Editing a minibinder against lactoylglutathione lyase

A phenylalanine on a surface loop marked one edge of the site, beside a stretch of strands that mixed hydrophobic and charged side chains. The target was lactoylglutathione lyase from Alphaproteobacteria, and the binder was a three-helix protein of 67 residues. All structures and binding effects were computed rather than measured, and may be mistaken.

Target sequence: MQLDHITIRTSDLPRARAFFLEVFPDLEERPRPKAIERIPGHWLYSGEEPIVHLIGSFGGQLAHGGEAWDHIGFRLDDFAGFRDRLERLKIAYAPMELPELCERRLFFRTPGGPLIEAVFRDTQN

Starting binder: SRRVMRLIADLLISLMFMAKDEPGYDKKEMLDVLDDTEREVEKTPNLTRGQIRELKRLINRIKRIVQ

Predicted starting complex, target first:
Amino acid sequence: MQLDHITIRTSDLPRARAFFLEVFPDLEERPRPKAIERIPGHWLYSGEEPIVHLIGSFGGQLAHGGEAWDHIGFRLDDFAGFRDRLERLKIAYAPMELPELCERRLFFRTPGGPLIEAVFRDTQN
Amino acid sequence: SRRVMRLIADLLISLMFMAKDEPGYDKKEMLDVLDDTEREVEKTPNLTRGQIRELKRLINRIKRIVQ
Repeated sequence: MQLDHITIRTSDLPRARAFFLEVFPDLEERPRPKAIERIPGHWLYSGEEPIVHLIGSFGGQLAHGGEAWDHIGFRLDDFAGFRDRLERLKIAYAPMELPELCERRLFFRTPGGPLIEAVFRDTQN
Repeated sequence: SRRVMRLIADLLISLMFMAKDEPGYDKKEMLDVLDDTEREVEKTPNLTRGQIRELKRLINRIKRIVQ
């Protein structure tokens, strides 16, 4: 299991971007695909991995001065075993299939509400 | 390429959960942005036809949530 990414939703993208780049000098911003240029956001890389996702709020009300932790993503193996464990523990989840990426994803929440994304790429072959 | 598709899908998925779970965002602005994104996905040269179709399905799923 690996931590894949964290996502932060913010109403002040320039401020959040500057904070992460100043505090974590090993992070680099890289260009996003042109297709999503209209969606406000910044992707901050450690090496080849975009581990910090900043996204705009489209005017939404946010706690903590206009920012919120959106979710945490994990990269895992054994989709069926993980899904069966959630079911045995009676944890509600939403599945998503992305066949063109050879990925399956599971979304669920901690007891306190924060969203978790589990990403399974072990079907790429 | 799968890398390009993954970058686009990751952002769209974040928007989907924002649309489902958070009140107060500007629905008109988000719908306008999603319409533009759908048009740009169609023009993206590094995506296969299947990848474009799957991304458009995701975009339209978000639009239904927003509406």

The binder's first helix lay across the target's strands, its second met target Arg38 and Phe58, and its third reached target Glu100. Each candidate edited the baseline, meaning the best binder so far.

Predicted binding after editing methionine 5 to phenylalanine and methionine 18 to phenylalanine was on par with the baseline's. Both sat in the first helix. Phe5 still rested on target Glu100 and Leu101, while Phe18 kept target Arg9 and Ser57 but lost Phe58. The rings offered no apparent advantage over flexible methionines, and neither was kept.

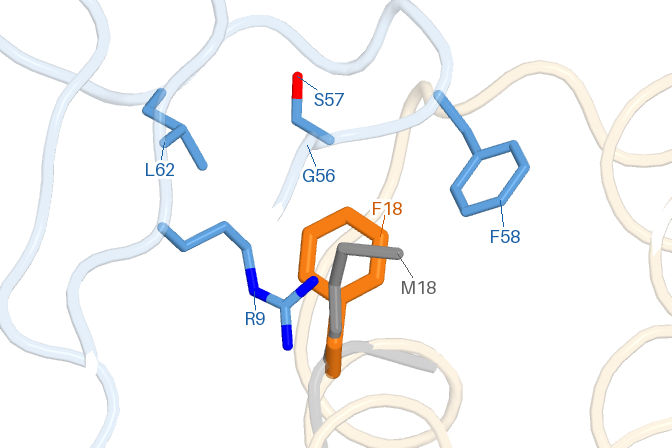
Methionine 18 to phenylalanine near target Arg9, Ser57 and Phe58, with the old side chain gray, the new one orange and target residues blue. Throughout, dashed lines are the polar contacts of just the one model drawn; some don't hold up in repeat predictions, and the text doesn't count them.

With aspartate 21 to serine and tyrosine 25 to alanine, the modelled grip was no tighter or looser than before. Ser21, ending the first helix, traded a salt bridge with target Arg109 for a hydrogen bond to Arg9, perhaps an even exchange. In the following loop, Ala25 still reached target Phe58. The baseline stayed.

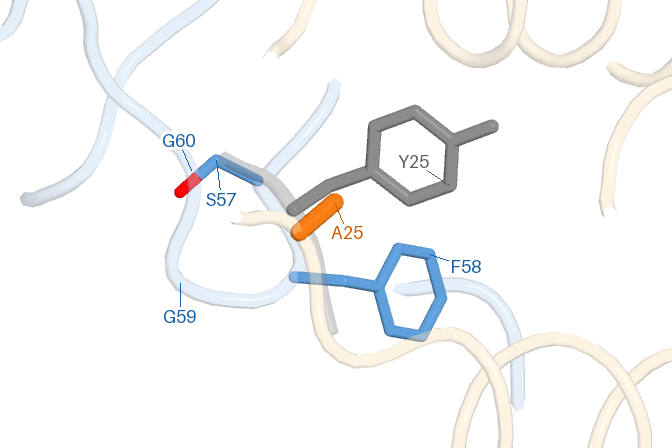
Tyrosine 25 to alanine beside target Ser57, Phe58 and Gly59.

The binder bearing phenylalanine 17 to glutamate and valine 41 to tyrosine was predicted to engage far less tightly, and was dropped. It could not be placed reliably on the target. In the baseline, first-helix Phe17 lay against target Phe107 and Leu115, and second-helix Val41 grazed Ala35. A charge near hydrophobic residues or the bulky tyrosine could have been responsible.

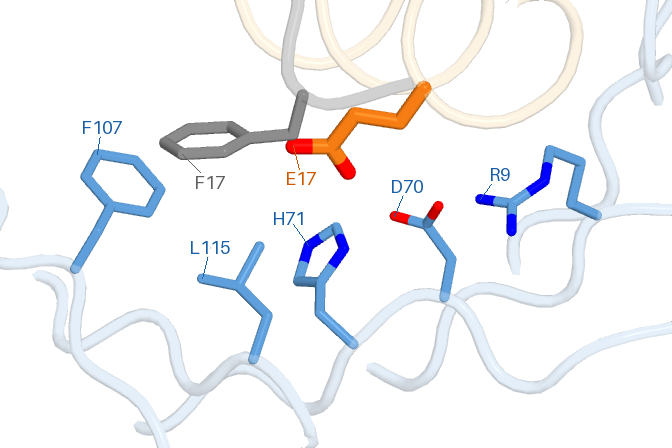
Phenylalanine 17 to glutamate, laid onto the baseline's pose near target Asp70, Phe107 and Leu115.

Arginine 2 to glycine with phenylalanine 17 to tryptophan was computed to be equivalent to the baseline. Gly2, at the start of the first helix, gave up most of its contact with target Leu101. Trp17 kept target Phe107 and Leu115 and added Ala94, so there seemed to be room for a larger ring. Neither edit was adopted.

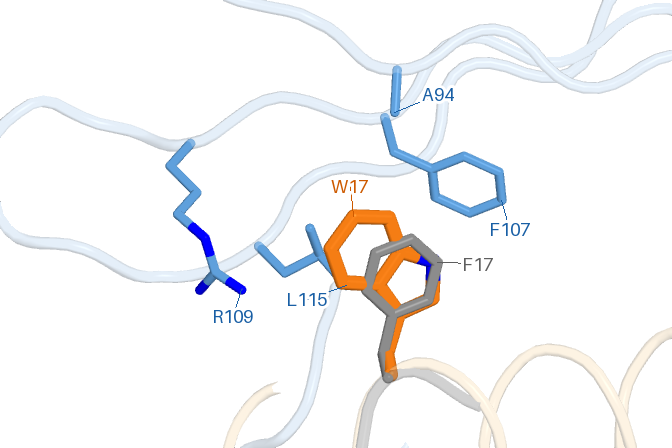
Phenylalanine 17 to tryptophan among target Ala94, Phe107 and Leu115.

For phenylalanine 17 to asparagine with methionine 18 to valine, the calculation gave essentially unaltered binding. Asn17 left the hydrophobic contacts and hydrogen-bonded to target Asp70, while the shorter Val18 lost target Phe58. The baseline stood, but a ring at position 17 appeared dispensable.

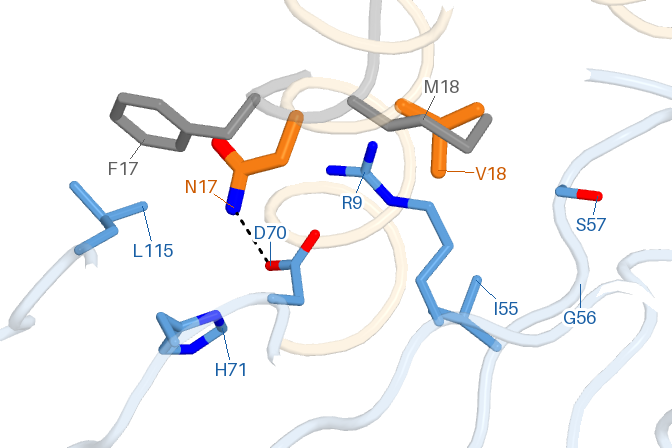
Phenylalanine 17 to asparagine and methionine 18 to valine near target Arg9, Ser57 and Asp70.

Predicted binding after leucine 11 to glycine and aspartate 21 to glutamate was better, and this became the baseline. The longer Glu21 formed salt bridges with both target Arg9 and Arg109, although it also approached the like-charged Asp70. Gly11, midway along the first helix, surrendered leucine's packing against target Ile36, Ile39 and Ile55. The added bridge may have helped, or the smaller residue may have let the helix settle; the edits were not tested apart.

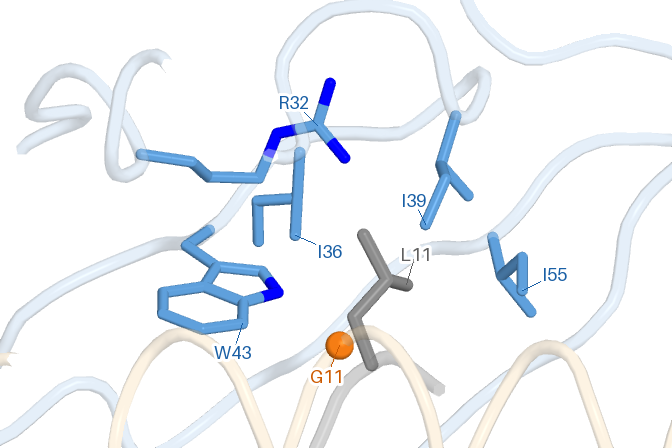
Leucine 11 to glycine facing target Ile36, Ile39 and Ile55.

With methionine 30 to glutamine and aspartate 32 to valine, both in the second helix, the expected grip was looser. Gln30 still met target Phe58, but an amide plausibly suited that ring less than methionine did. Position 32 only brushed target Arg38 either way, though valine removed a complementary charge. The pair was discarded.

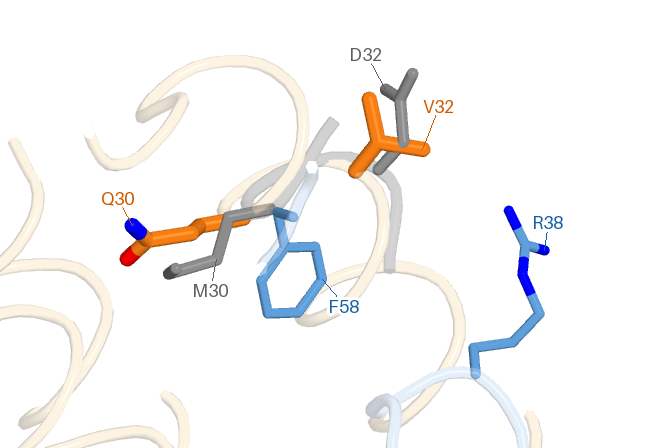
Methionine 30 to glutamine and aspartate 32 to valine near target Phe58 and Arg38.

The candidate with glutamate 22 to tyrosine and glutamate 54 to isoleucine engaged about as tightly as the baseline in the model. In the loop, Tyr22 hydrogen-bonded to target Arg9 instead of Ser57. In the third helix, Ile54 removed a like-charge pairing with target Glu100 but also lost the hydrogen bond to its backbone. Gains and losses may have cancelled, and the baseline was retained.

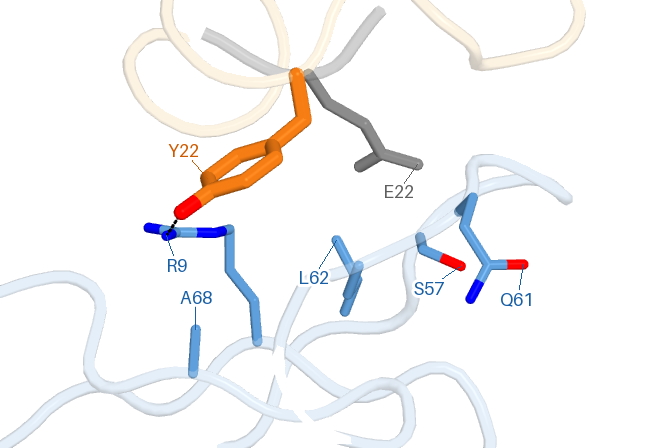
Glutamate 22 to tyrosine near target Arg9, Ser57 and Leu62.

Isoleucine 13 to leucine with serine 14 to tryptophan was predicted to be weaker and was rejected. In the first helix, Leu13 lost target Phe107. Ser14 had only skimmed the strands, whereas Trp14 pressed against target Ile39, Ile55 and Gly56. Binder Met18 lost target Ile55 and Ser57, suggesting that the large ring disturbed neighbouring packing.

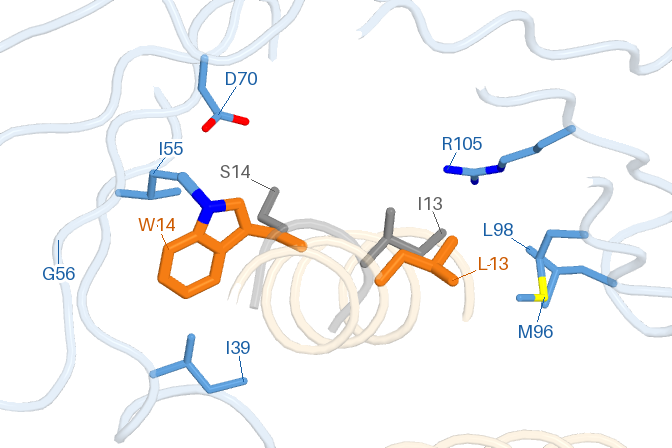
Isoleucine 13 to leucine and serine 14 to tryptophan near target Ile39, Ile55 and Met96.

Computed binding for methionine 5 to lysine with glutamate 29 to glycine was weaker, so the baseline held. Lys5 kept its contacts and added a hydrogen bond to the backbone of target Glu100, while Gly29 nearly lost target Phe58. Glycine could also have destabilized the start of the second helix.

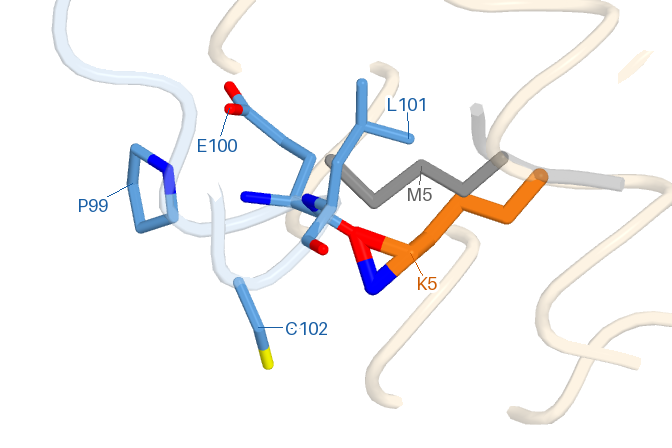
Methionine 5 to lysine beside target Glu100 and Leu101.

After arginine 6 to aspartate and phenylalanine 17 to valine, predicted binding was worse than the baseline's. Asp6, early in the first helix, paired with target Arg121 but lost arginine's salt bridge to Glu103 and its packing against Leu101. Val17 kept target Phe107 without Leu115. Since asparagine had been tolerated at 17, the charge reversal seemed the likelier cause. Neither edit was kept.

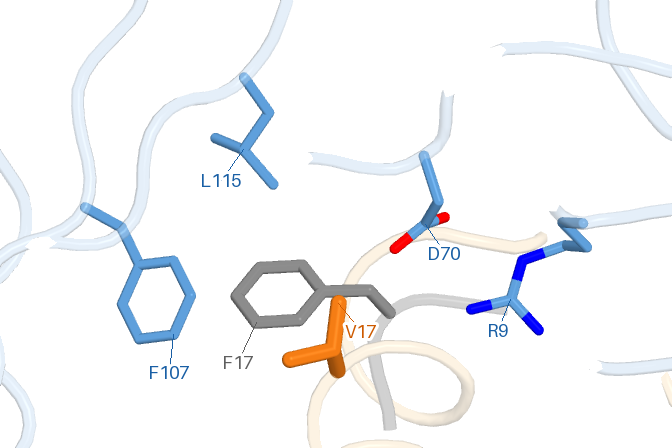
Phenylalanine 17 to valine near target Phe107 and Leu115.

With aspartate 36 to glycine and glutamate 40 to leucine, the modelled grip was looser. In the second helix, Gly36 lost the salt bridge and packing with target Arg38. Leu40 extended its contact from target Ala35 to Glu37 and Arg38, charged partners that probably offered leucine little. The baseline remained.

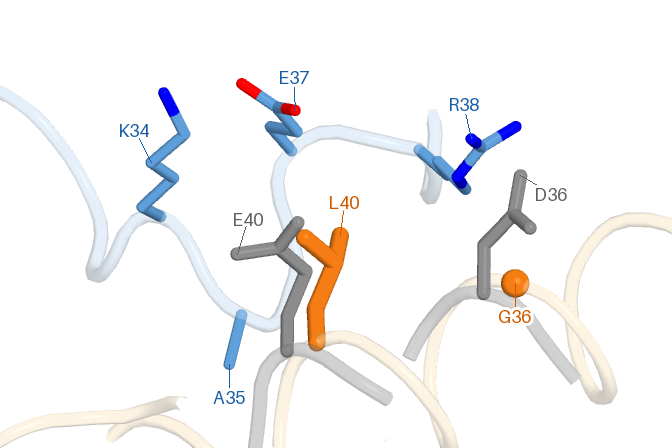
Aspartate 36 to glycine and glutamate 40 to leucine near target Ala35, Glu37 and Arg38.

The binder bearing arginine 2 to glutamate and threonine 37 to phenylalanine was predicted to engage far less tightly and was set aside. No dependable arrangement of the complex emerged. Arg2 had rested on target Leu101 and Cys102, and second-helix Thr37 had lightly touched Ala35 and Ile36. Glutamate might have been repelled by the acidic target residues nearby, or phenylalanine might not have fitted.

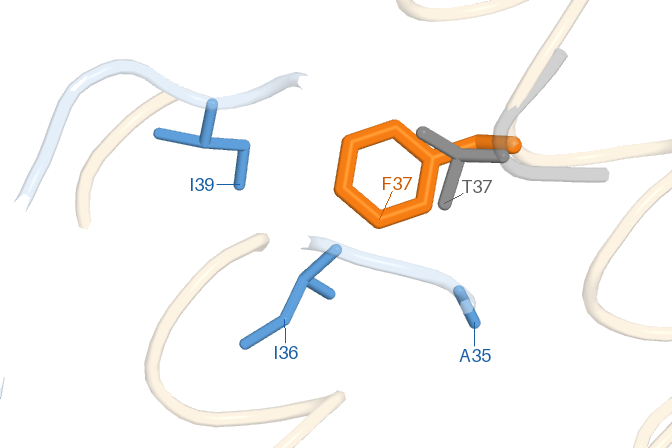
Threonine 37 to phenylalanine near target Ala35, Ile36 and Ile39.

Leucine 12 to isoleucine with aspartate 36 to glutamine came out equivalent in the prediction and was not adopted. Position 12, in the first helix, stayed at the fringe near target Ile39. Gln36 replaced the salt bridge to target Arg38 with a hydrogen bond, suggesting that a neutral polar partner could suffice.

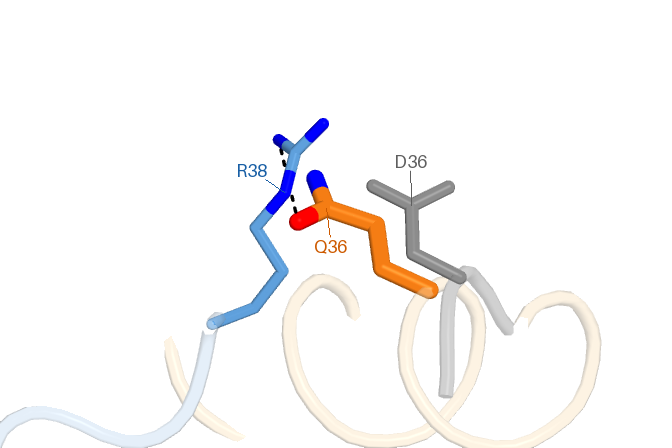
Aspartate 36 to glutamine beside target Arg38.

For serine 14 to aspartate with threonine 37 to valine, computed binding was far tighter, and both edits entered the baseline. Asp14 hydrogen-bonded to target Thr7 and His53, polar strand residues that serine had not engaged firmly. Val37, similar to threonine in shape but without its hydroxyl, nestled against target Ile36 and Ile39. Each matched its surroundings, though their separate shares were unknown.

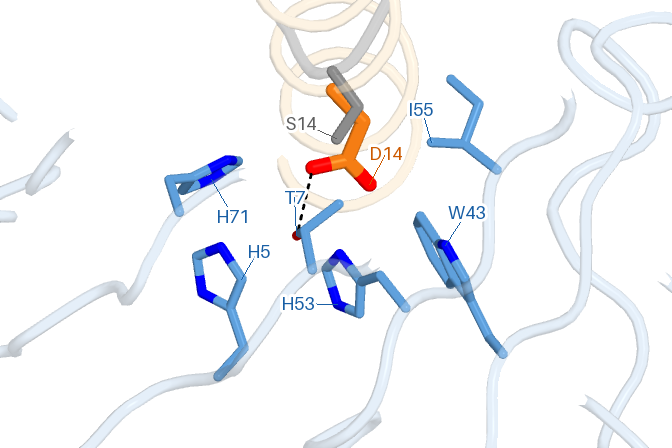
Serine 14 to aspartate near target Thr7, His53 and His71.

Predicted binding after valine 4 to glutamate and phenylalanine 17 to alanine was better, making this the baseline. First-helix position 4 went from no lasting contact to grazing target Pro33. Ala17 kept target His71 but gave up Phe107 and Leu115, while binder Arg61 gained a hydrogen bond to the backbone of target Pro95. The contacts did not clearly explain the gain.

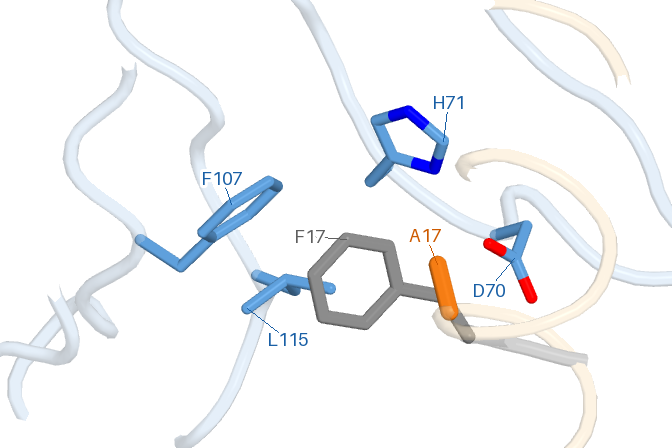
Phenylalanine 17 to alanine near target His71, Phe107 and Leu115.

With glycine 24 to lysine and arginine 61 to glycine, the expected grip was about the same. Lys24 stayed marginal, in the loop near target Gly60. Third-helix Gly61 lost the Pro95 hydrogen bond and contact with target Met96, so these seemed to contribute little. The baseline was unchanged.

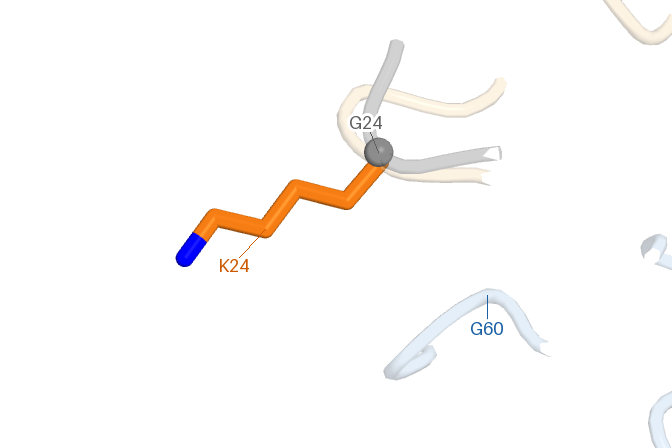
Glycine 24 to lysine near target Gly60.

The candidate with methionine 5 to phenylalanine and threonine 44 to serine was predicted to engage less tightly and was dropped. Phe5 again kept target Glu100 and Leu101, while Ser44, in the loop after the second helix, lost a faint contact with target Ala35. Farther away, binder Leu15 lost target Ile55. Phe5 had been tolerated in an earlier pairing, and the cause here remained unclear.

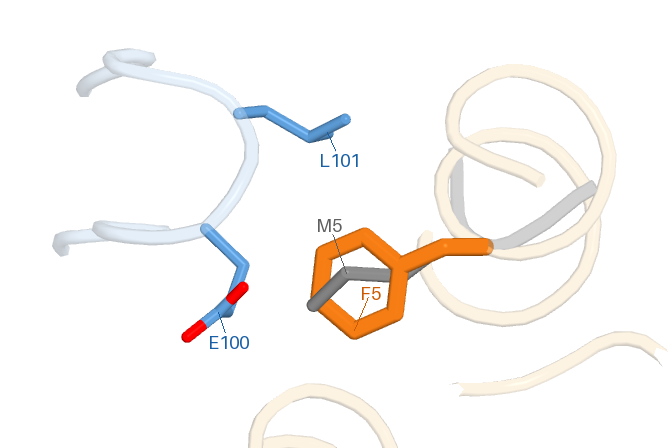
Methionine 5 to phenylalanine beside target Glu100 and Leu101.

Glycine 24 to lysine with valine 33 to alanine was modelled as equivalent to the baseline. Lys24 again only skimmed the target loop around Gly60. Second-helix Ala33 lost target Ile39 but kept Arg38 and Phe58, which apparently sufficed. Neither edit was carried forward.

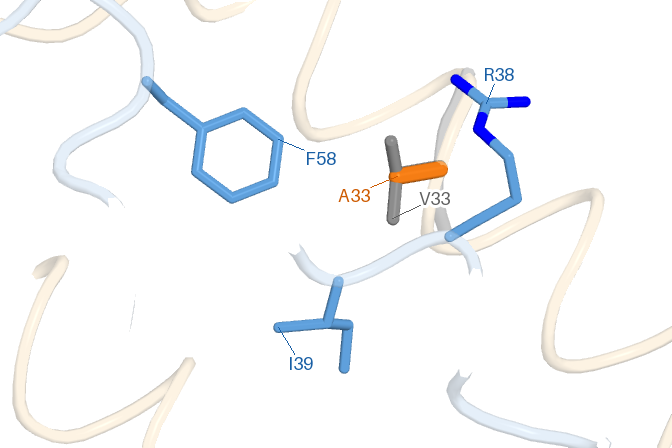
Valine 33 to alanine near target Arg38, Ile39 and Phe58.

The best design therefore carried Glu4, Gly11, Asp14, Ala17, Glu21 and Val37. It was predicted to bind far better than the starting binder, with a confidently modelled interface.

Final binder: SRREMRLIADGLIDLMAMAKEEPGYDKKEMLDVLDDVEREVEKTPNLTRGQIRELKRLINRIKRIVQ

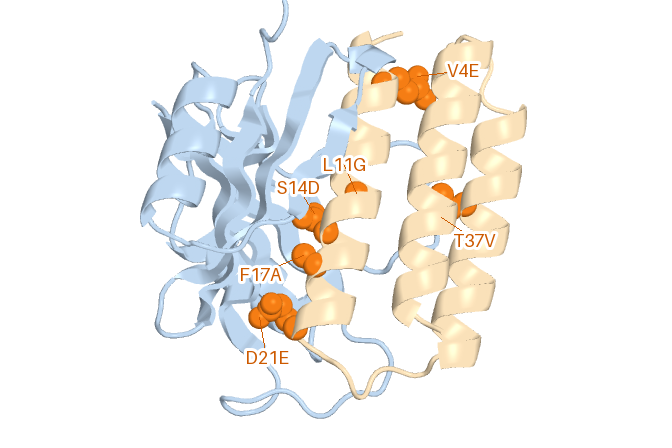
The final complex, with the target pale blue, the binder pale orange and side chains that differ from the start shown as orange spheres.

The predictions favored a first helix with charged and polar partners for the target's strands: binder Asp14 for Thr7 and His53, Glu21 for Arg109, Asp10 for Arg105, and Arg6 for Glu103. Small residues suited binder positions 11 and 17. Hydrophobic side chains completed the fit, with binder Ile13 and Met16 on target Met96 and Phe107, Val37 against Ile36 and Ile39, and Leu15, Met18 and Met30 around Phe58. Target Arg38 accepted an acid or an amide at binder position 36.

The predictions argued against large rings at binder positions 14 and 37, acids at 2 and 6, glycine at 29 and 36, and glutamate at 17 together with tyrosine at 41. Because every candidate paired its edits, these preferences remained inferences about the individual positions.